Researcher: One aspartate on a helix of our target, an XRE family transcriptional regulator, meets all three CDR loops of the starting nanobody.

The target is: MRIRTVQEWEIELGDSLRTLRLHRNLDQATLAARAGISVRSLRNLESGNGSSLHTLIEVVRTLGRESWLELIAPIPTINPVMMTRHAIPRQRASKPRRKPPSQAT

The starting nanobody is: QVQLQESGGGLVQAGGSLRLSCVASGRTSNLHAMVWFRQAPGKERKFVAAIIGGLIAYAESVKGRFTISRDNAKNTVHLQMNSLKPEDTAVYYCHSEDRDDGNQYWGKGTQVTVSS

Folding the sequences together gives this model.
Amino acid sequence: MRIRTVQEWEIELGDSLRTLRLHRNLDQATLAARAGISVRSLRNLESGNGSSLHTLIEVVRTLGRESWLELIAPIPTINPVMMTRHAIPRQRASKPRRKPPSQAT
Amino acid sequence: QVQLQESGGGLVQAGGSLRLSCVASGRTSNLHAMVWFRQAPGKERKFVAAIIGGLIAYAESVKGRFTISRDNAKNTVHLQMNSLKPEDTAVYYCHSEDRDDGNQYWGKGTQVTVSS
Repeated sequence: MRIRTVQEWEIELGDSLRTLRLHRNLDQATLAARAGISVRSLRNLESGNGSSLHTLIEVVRTLGRESWLELIAPIPTINPVMMTRHAIPRQRASKPRRKPPSQAT
Repeated sequence: QVQLQESGGGLVQAGGSLRLSCVASGRTSNLHAMVWFRQAPGKERKFVAAIIGGLIAYAESVKGRFTISRDNAKNTVHLQMNSLKPEDTAVYYCHSEDRDDGNQYWGKGTQVTVSS
């Protein structure tokens, strides 16, 4: 059972981006220039030493991986409403229109 | 402050095998990534394989033939090269970077020559 810190997550994300850059045979200077960022900013991102959201997005876009950004908040894969419309046999129209509100404190 | 030393290169026939080693010495506690590059005569240095934290990656041209591994107790990274081809002929360099200060370290390289 392990909870990652924010810094540990930054390191893992940086490791992934560095790995992808290396797989594409790009040095840091070239990637930074294409992304419109400084080499120092790219090094900080790859090392998990802090970065801006802007820098992350520019690097991910430049590496052709914008699909990673879409995964952050994807549309749920299973949606009862969608399944009821097309894949699940129709039922009587007596289903509740919405769930009761949850109690909050 | 960190020194990287490659070994294990040499001359081998196509289809043969070699095992490269890279030993890191000095202040190694901040070295997170160990990367192999290679440079053929007259060509750019190209990525071969990396072990970065828990991630392992290979250049497509070597995938399935090369295996990278790390012995953290000995600060050593190995590159097992099987099914060698003449196009694998190059100087192989070990590379790492200090995560905290960004200093980059390179070994002097070890020659691998694969004859047909």

Modeller: That is target Asp15, numbering sequentially along each chain rather than by an antibody scheme. Nearby, the binder's Val35, Phe37 and Phe47 rest against target Leu22. All structures and binding changes here are computed predictions, not measurements.

Researcher: What does Q104E do? The binder's Gln104, in CDR3, hydrogen-bonds to target Gln28.

Modeller: The modelled interaction stays about the same. Glu104 only grazes Gln28 and Arg43, so that hydrogen bond seems dispensable. The parent sequence, meaning the best so far, keeps Gln104.

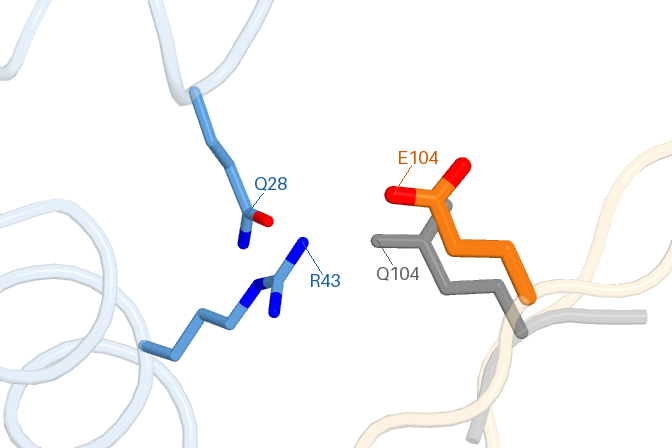
Q104E beside target Gln28 and Arg43, with the old side chain gray, the new one orange and target residues blue. Dashes in these pictures mark polar contacts in a single prediction; the discussion ignores those that don't recur across predictions.

Researcher: And Y58W in CDR2, where tyrosine just brushes target His23?

Modeller: Predicted binding holds level, so tyrosine stays. Tryptophan also only brushes His23. The binder's Leu55 gains contact with target Thr19, and its Ala57 with His23, without evident benefit.

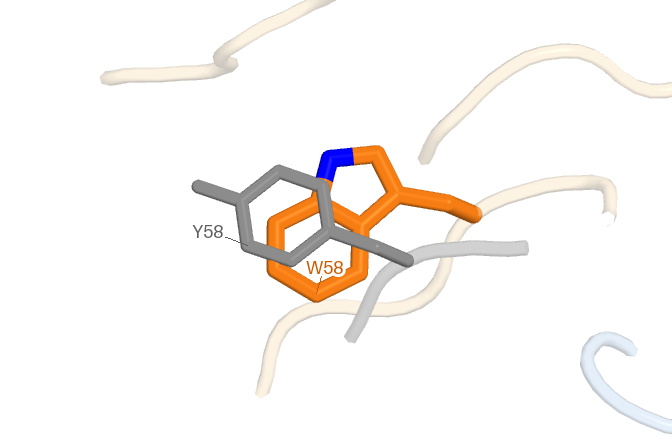
Y58W, with no target residue close enough to draw.

Researcher: Glu97 in CDR3 forms a salt bridge with target Arg18. What about E97W?

Modeller: The modelled interaction gets much weaker, and the complex cannot be placed reliably. Tryptophan removes the negative charge facing Arg18 and adds a bulky ring; either could be responsible. Glu97 stays.

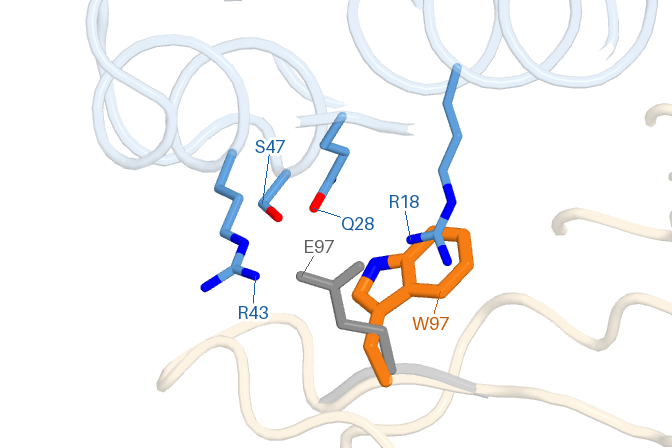
E97W laid onto the earlier design's pose, with target Arg18, Gln28, Arg43 and Ser47.

Researcher: R99L is also in CDR3. Arg99 lies against target Ile11 and Ser47, forms a salt bridge with Asp15, and hydrogen-bonds to the Ser47 backbone and, through its own backbone, to Asn49.

Modeller: Leucine weakens the modelled interaction and is dropped. The binding arrangement becomes uncertain, probably because leucine lacks arginine's reach and its charged, hydrogen-bonding tip.

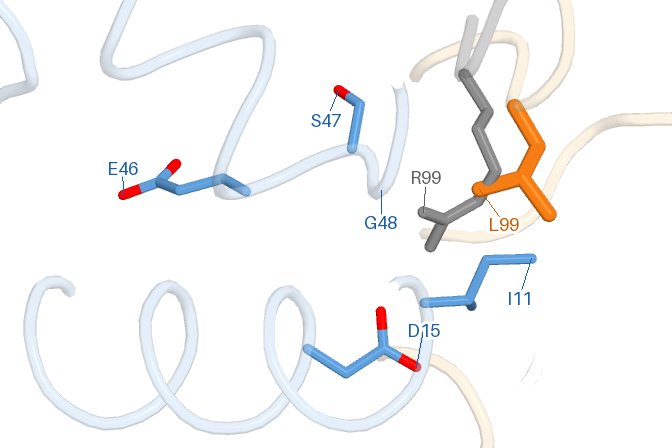
R99L among target Ile11, Asp15, Glu46, Ser47 and Gly48.

Researcher: Gly53 in CDR2 makes only glancing contact with target Asp15. How does G53R fare?

Modeller: The modelled interaction is weaker, with no dependable pose. Arginine could in principle pair with aspartate, but there may be little room for a side chain here. Glycine remains.

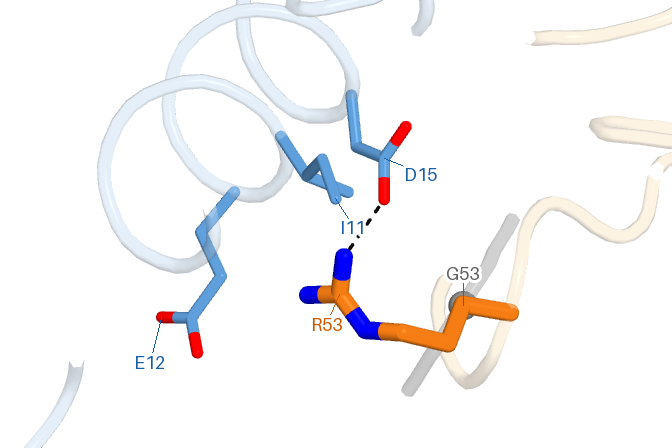
G53R near target Ile11, Glu12 and Asp15.

Researcher: What about D101N, where the CDR3 aspartate has no consistent contact with the target?

Modeller: Predicted binding is essentially unchanged. Asparagine finds no regular partner either, so this charge appears to matter little. The parent sequence stands.

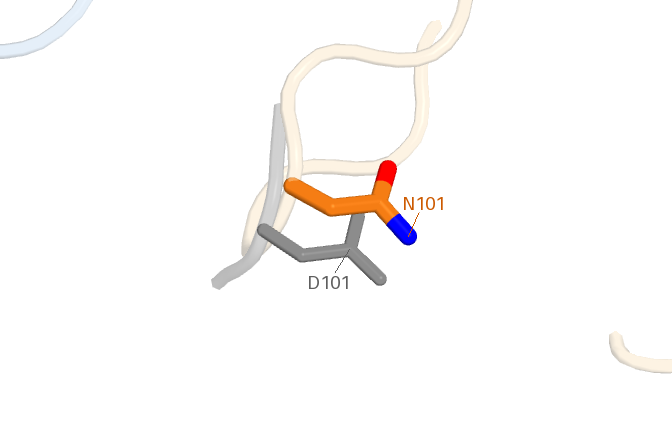
D101N, with no target residue near enough to show.

Researcher: And G53T, at the glycine skimming target Asp15?

Modeller: That makes the modelled interaction far weaker, and the pose is again unreliable. Since both a long and a short side chain do harm, I infer that the loop needs glycine's small size or unusual backbone freedom. Gly53 stays.

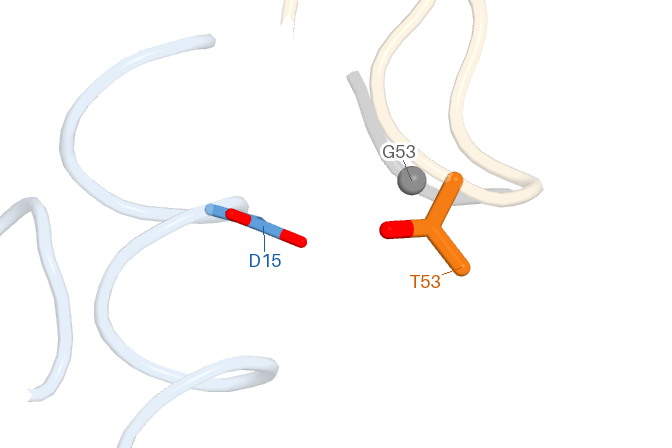
G53T laid onto the earlier design's pose, beside target Asp15.

Researcher: Y58L replaces the tyrosine at the edge of target His23. What follows?

Modeller: No real change in the modelled interaction, so it is not adopted. Leucine touches His23 just as lightly, suggesting the aromatic ring contributes little.

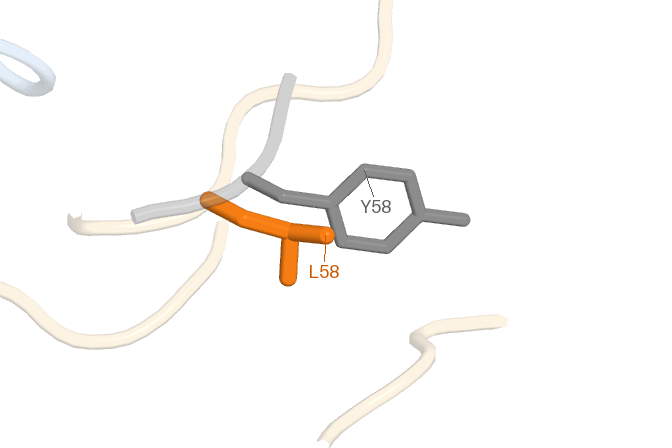
Y58L, with no target residue within drawing range.

Researcher: Leu55 in CDR2 sits against target Asp15 and Ser16. What does L55I do?

Modeller: The modelled interaction gets stronger, and L55I joins the parent sequence. Ile55 keeps those contacts and adds Thr19, while the binder's Arg99 gains a backbone hydrogen bond to target Ser47. Isoleucine is leucine's size but branches closer to the backbone, which may fit this helix surface better.

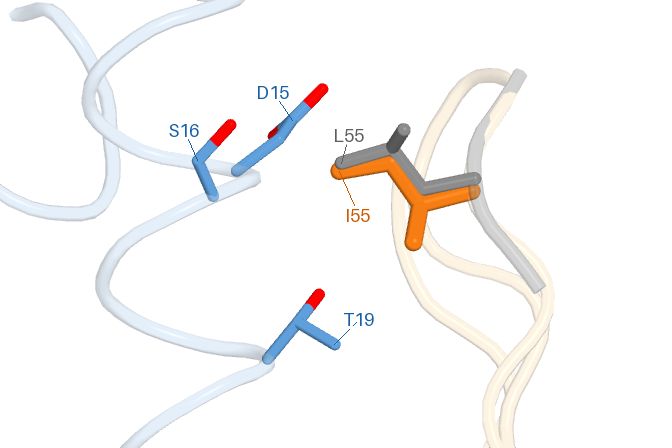
L55I against target Asp15, Ser16 and Thr19.

Researcher: What about R99L on this new parent sequence? Here Arg99 contacts target Ile11 and Ser47 and hydrogen-bonds with Ser47 and Asn49.

Modeller: Again the modelled interaction weakens, so arginine stays. Leu99 retains only the packing against Ser47. This parent shows no salt bridge from Arg99 to Asp15, so arginine's value probably lies at least partly in its length and hydrogen bonding.

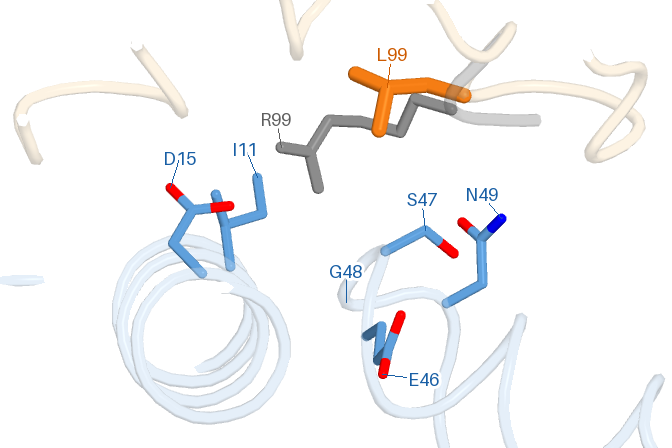
R99L with target Ile11, Asp15 and Glu46 through Asn49.

Researcher: Ala33 in CDR1 scarcely reaches target Arg18. And A33I?

Modeller: Predicted binding comes out about even, and alanine is kept. Ile33 does settle against Arg18, but binder Ile55 loses target Ser16 and Arg99 loses its backbone bond to Ser47. Gain and losses may cancel.

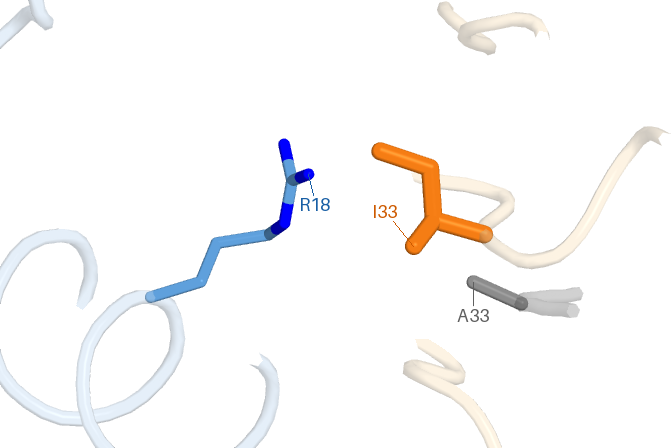
A33I beside target Arg18.

Researcher: Ile52 in CDR2 nestles against target Asp15, Arg18 and Thr19. What happens with I52Y?

Modeller: The modelled interaction becomes much weaker, leaving no trustworthy pose. Tyrosine's ring is probably too large for a spot so close against the helix. The mutation is discarded.

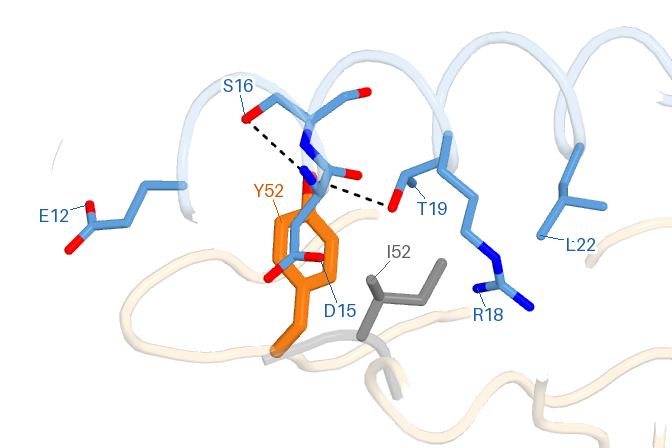
I52Y among target residues including Asp15, Arg18, Thr19 and Leu22.

Researcher: How about D100Y in CDR3, where aspartate grazes target Asn49?

Modeller: It leaves the modelled interaction much as it was. Tyrosine also only grazes Asn49, so its larger surface seems to go unused, and Arg99 loses its backbone bond to target Ser47. Asp100 remains.

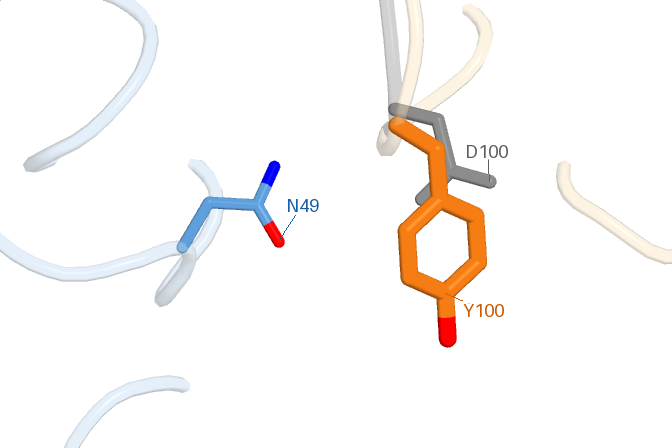
D100Y near target Asn49.

Researcher: Ile55 covers target Asp15, Ser16 and Thr19. What does I55Y do?

Modeller: Tyrosine weakens the modelled interaction sharply and is set aside. Where the binder sits becomes unclear; a long, rigid ring may not fit where leucine and isoleucine do.

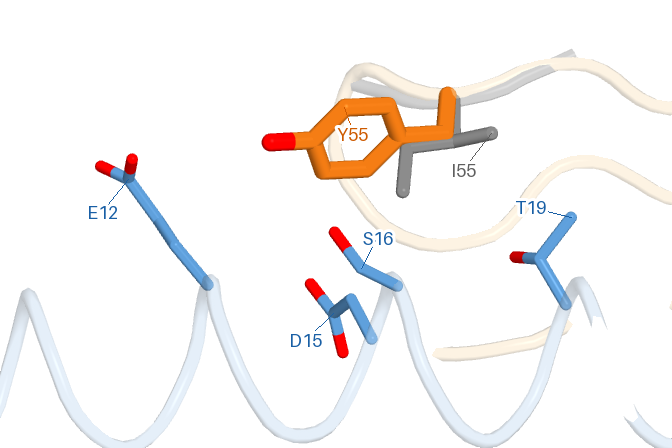
I55Y laid onto the earlier design's pose, with target Glu12, Asp15, Ser16 and Thr19.

Researcher: And I55G, removing the side chain from those same target residues?

Modeller: The modelled interaction is far weaker here too. Gly55 holds no lasting contact with the target. Taken with tyrosine, this suggests the position needs a medium-sized aliphatic side chain, and Ile55 stays.

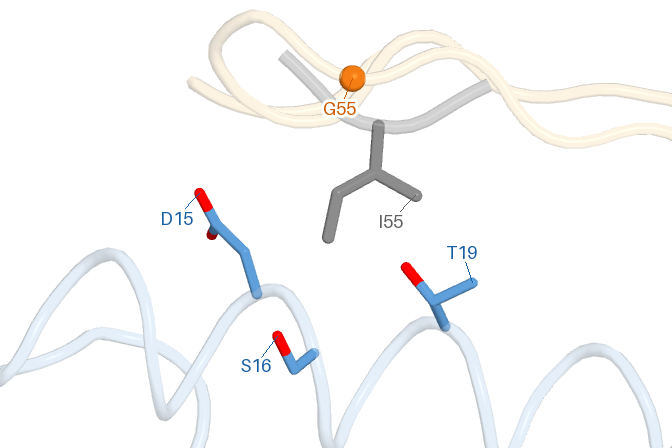
I55G beside target Asp15, Ser16 and Thr19.

Researcher: What about I52T, at the isoleucine touching target Asp15, Arg18 and Thr19?

Modeller: A large weakening of the modelled interaction, with no pose to rely on, so it is not kept. Threonine branches like isoleucine but is smaller and carries a hydroxyl. Burying that polar group without a partner could be costly.

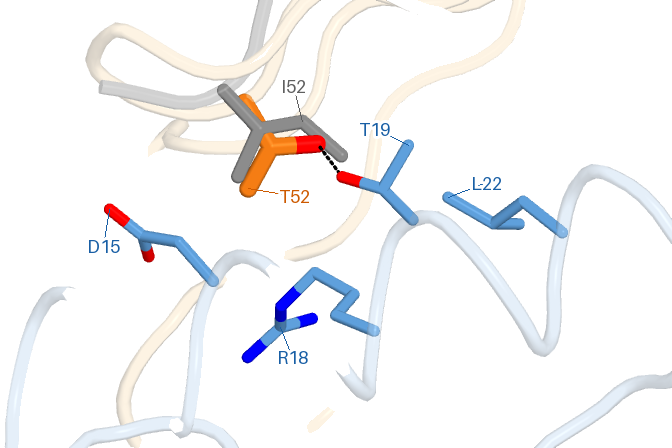
I52T with target Asp15, Arg18, Thr19 and Leu22.

Researcher: In the current parent sequence, the backbone of Tyr58 hydrogen-bonds to target His23. What does Y58R do?

Modeller: Predicted binding hardly moves, and tyrosine stays. Arg58 only skims His23, while the Ile55 contact with target Ser16 and the Arg99 backbone bond to Ser47 drop away. The contacts don't explain why these losses cost so little.

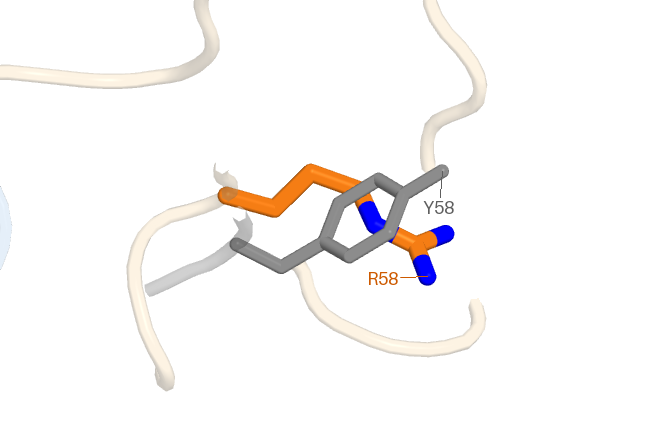
Y58R, with no target residue close enough to appear.

Researcher: And Y58N, at that same link to target His23?

Modeller: The modelled interaction is again about equal, so the parent sequence stands. Asn58 brushes His23, the same contacts lapse as with arginine, and binder Glu97 gains a hydrogen bond to target Gln28. Such different residues behaving alike suggests that side chain 58 is peripheral.

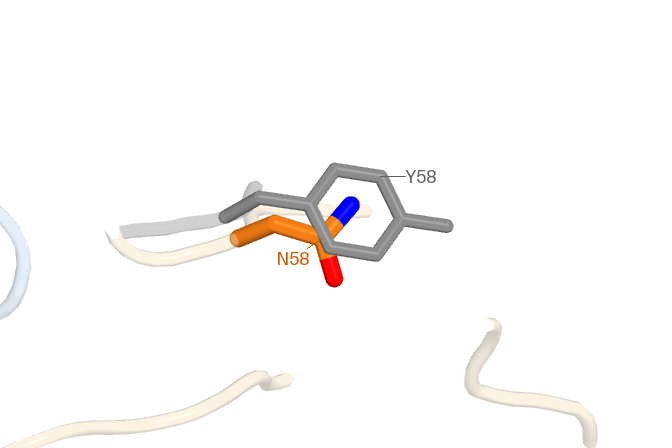
Y58N, with no target residue near enough to draw.

Researcher: What does I52V do to the spot where isoleucine meets target Asp15, Arg18 and Thr19?

Modeller: The modelled interaction gets much stronger, and I52V enters the parent sequence. Val52 touches the same residues, and binder Glu97 gains a salt bridge with target Arg21. Being one carbon smaller may let the binder seat better. Valine is nearly threonine's shape, so their opposite outcomes point to a need for nonpolar character as well as small size.

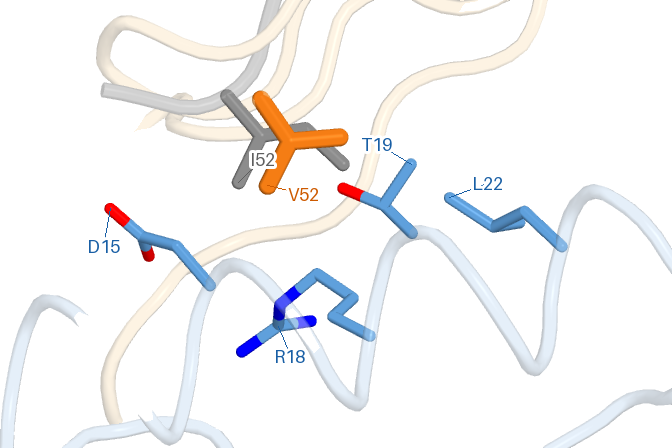
I52V against target Asp15, Arg18, Thr19 and Leu22.

Researcher: Which design is best overall?

Modeller: The one carrying I52V+L55I. Its interface is confidently predicted, and its modelled interaction is much stronger than at the start.

Its sequence is: QVQLQESGGGLVQAGGSLRLSCVASGRTSNLHAMVWFRQAPGKERKFVAAIVGGIIAYAESVKGRFTISRDNAKNTVHLQMNSLKPEDTAVYYCHSEDRDDGNQYWGKGTQVTVSS

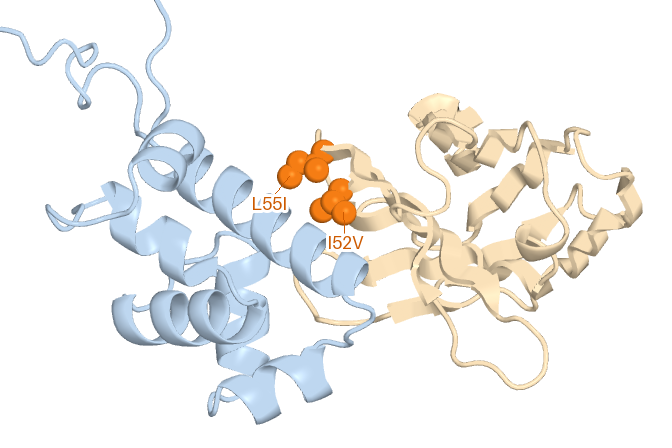
The final complex, with the target pale blue, the binder pale orange and the side chains changed by I52V+L55I as orange spheres.

Researcher: So what does this target want from a binder?

Modeller: The predictions favor compact, nonpolar side chains against the helix bearing target Asp15, Ser16, Arg18 and Thr19: valine at binder position 52 and isoleucine at 55, with glycine kept at 53. In CDR3 they favor Glu97, which pairs with target Arg18 and Arg21 despite the like charge of nearby Glu46, and Arg99, which reaches Ile11 and hydrogen-bonds with Ser47.

The binder's His32 also hydrogen-bonds to target Asp15, while Val35, Phe37 and Phe47 cover Leu22, with Phe47 reaching His23 and Asn25 too. No trial changes these, so their importance is inferred from contacts alone.

The predictions argue against tyrosine at 52 or 55, polar threonine at 52, an empty position 55, side chains at 53, and trading the charged residues at 97 or 99 for hydrophobic ones. Binder positions 33, 58, 100, 101 and 104 tolerate the mutations tried but offer no predicted gain.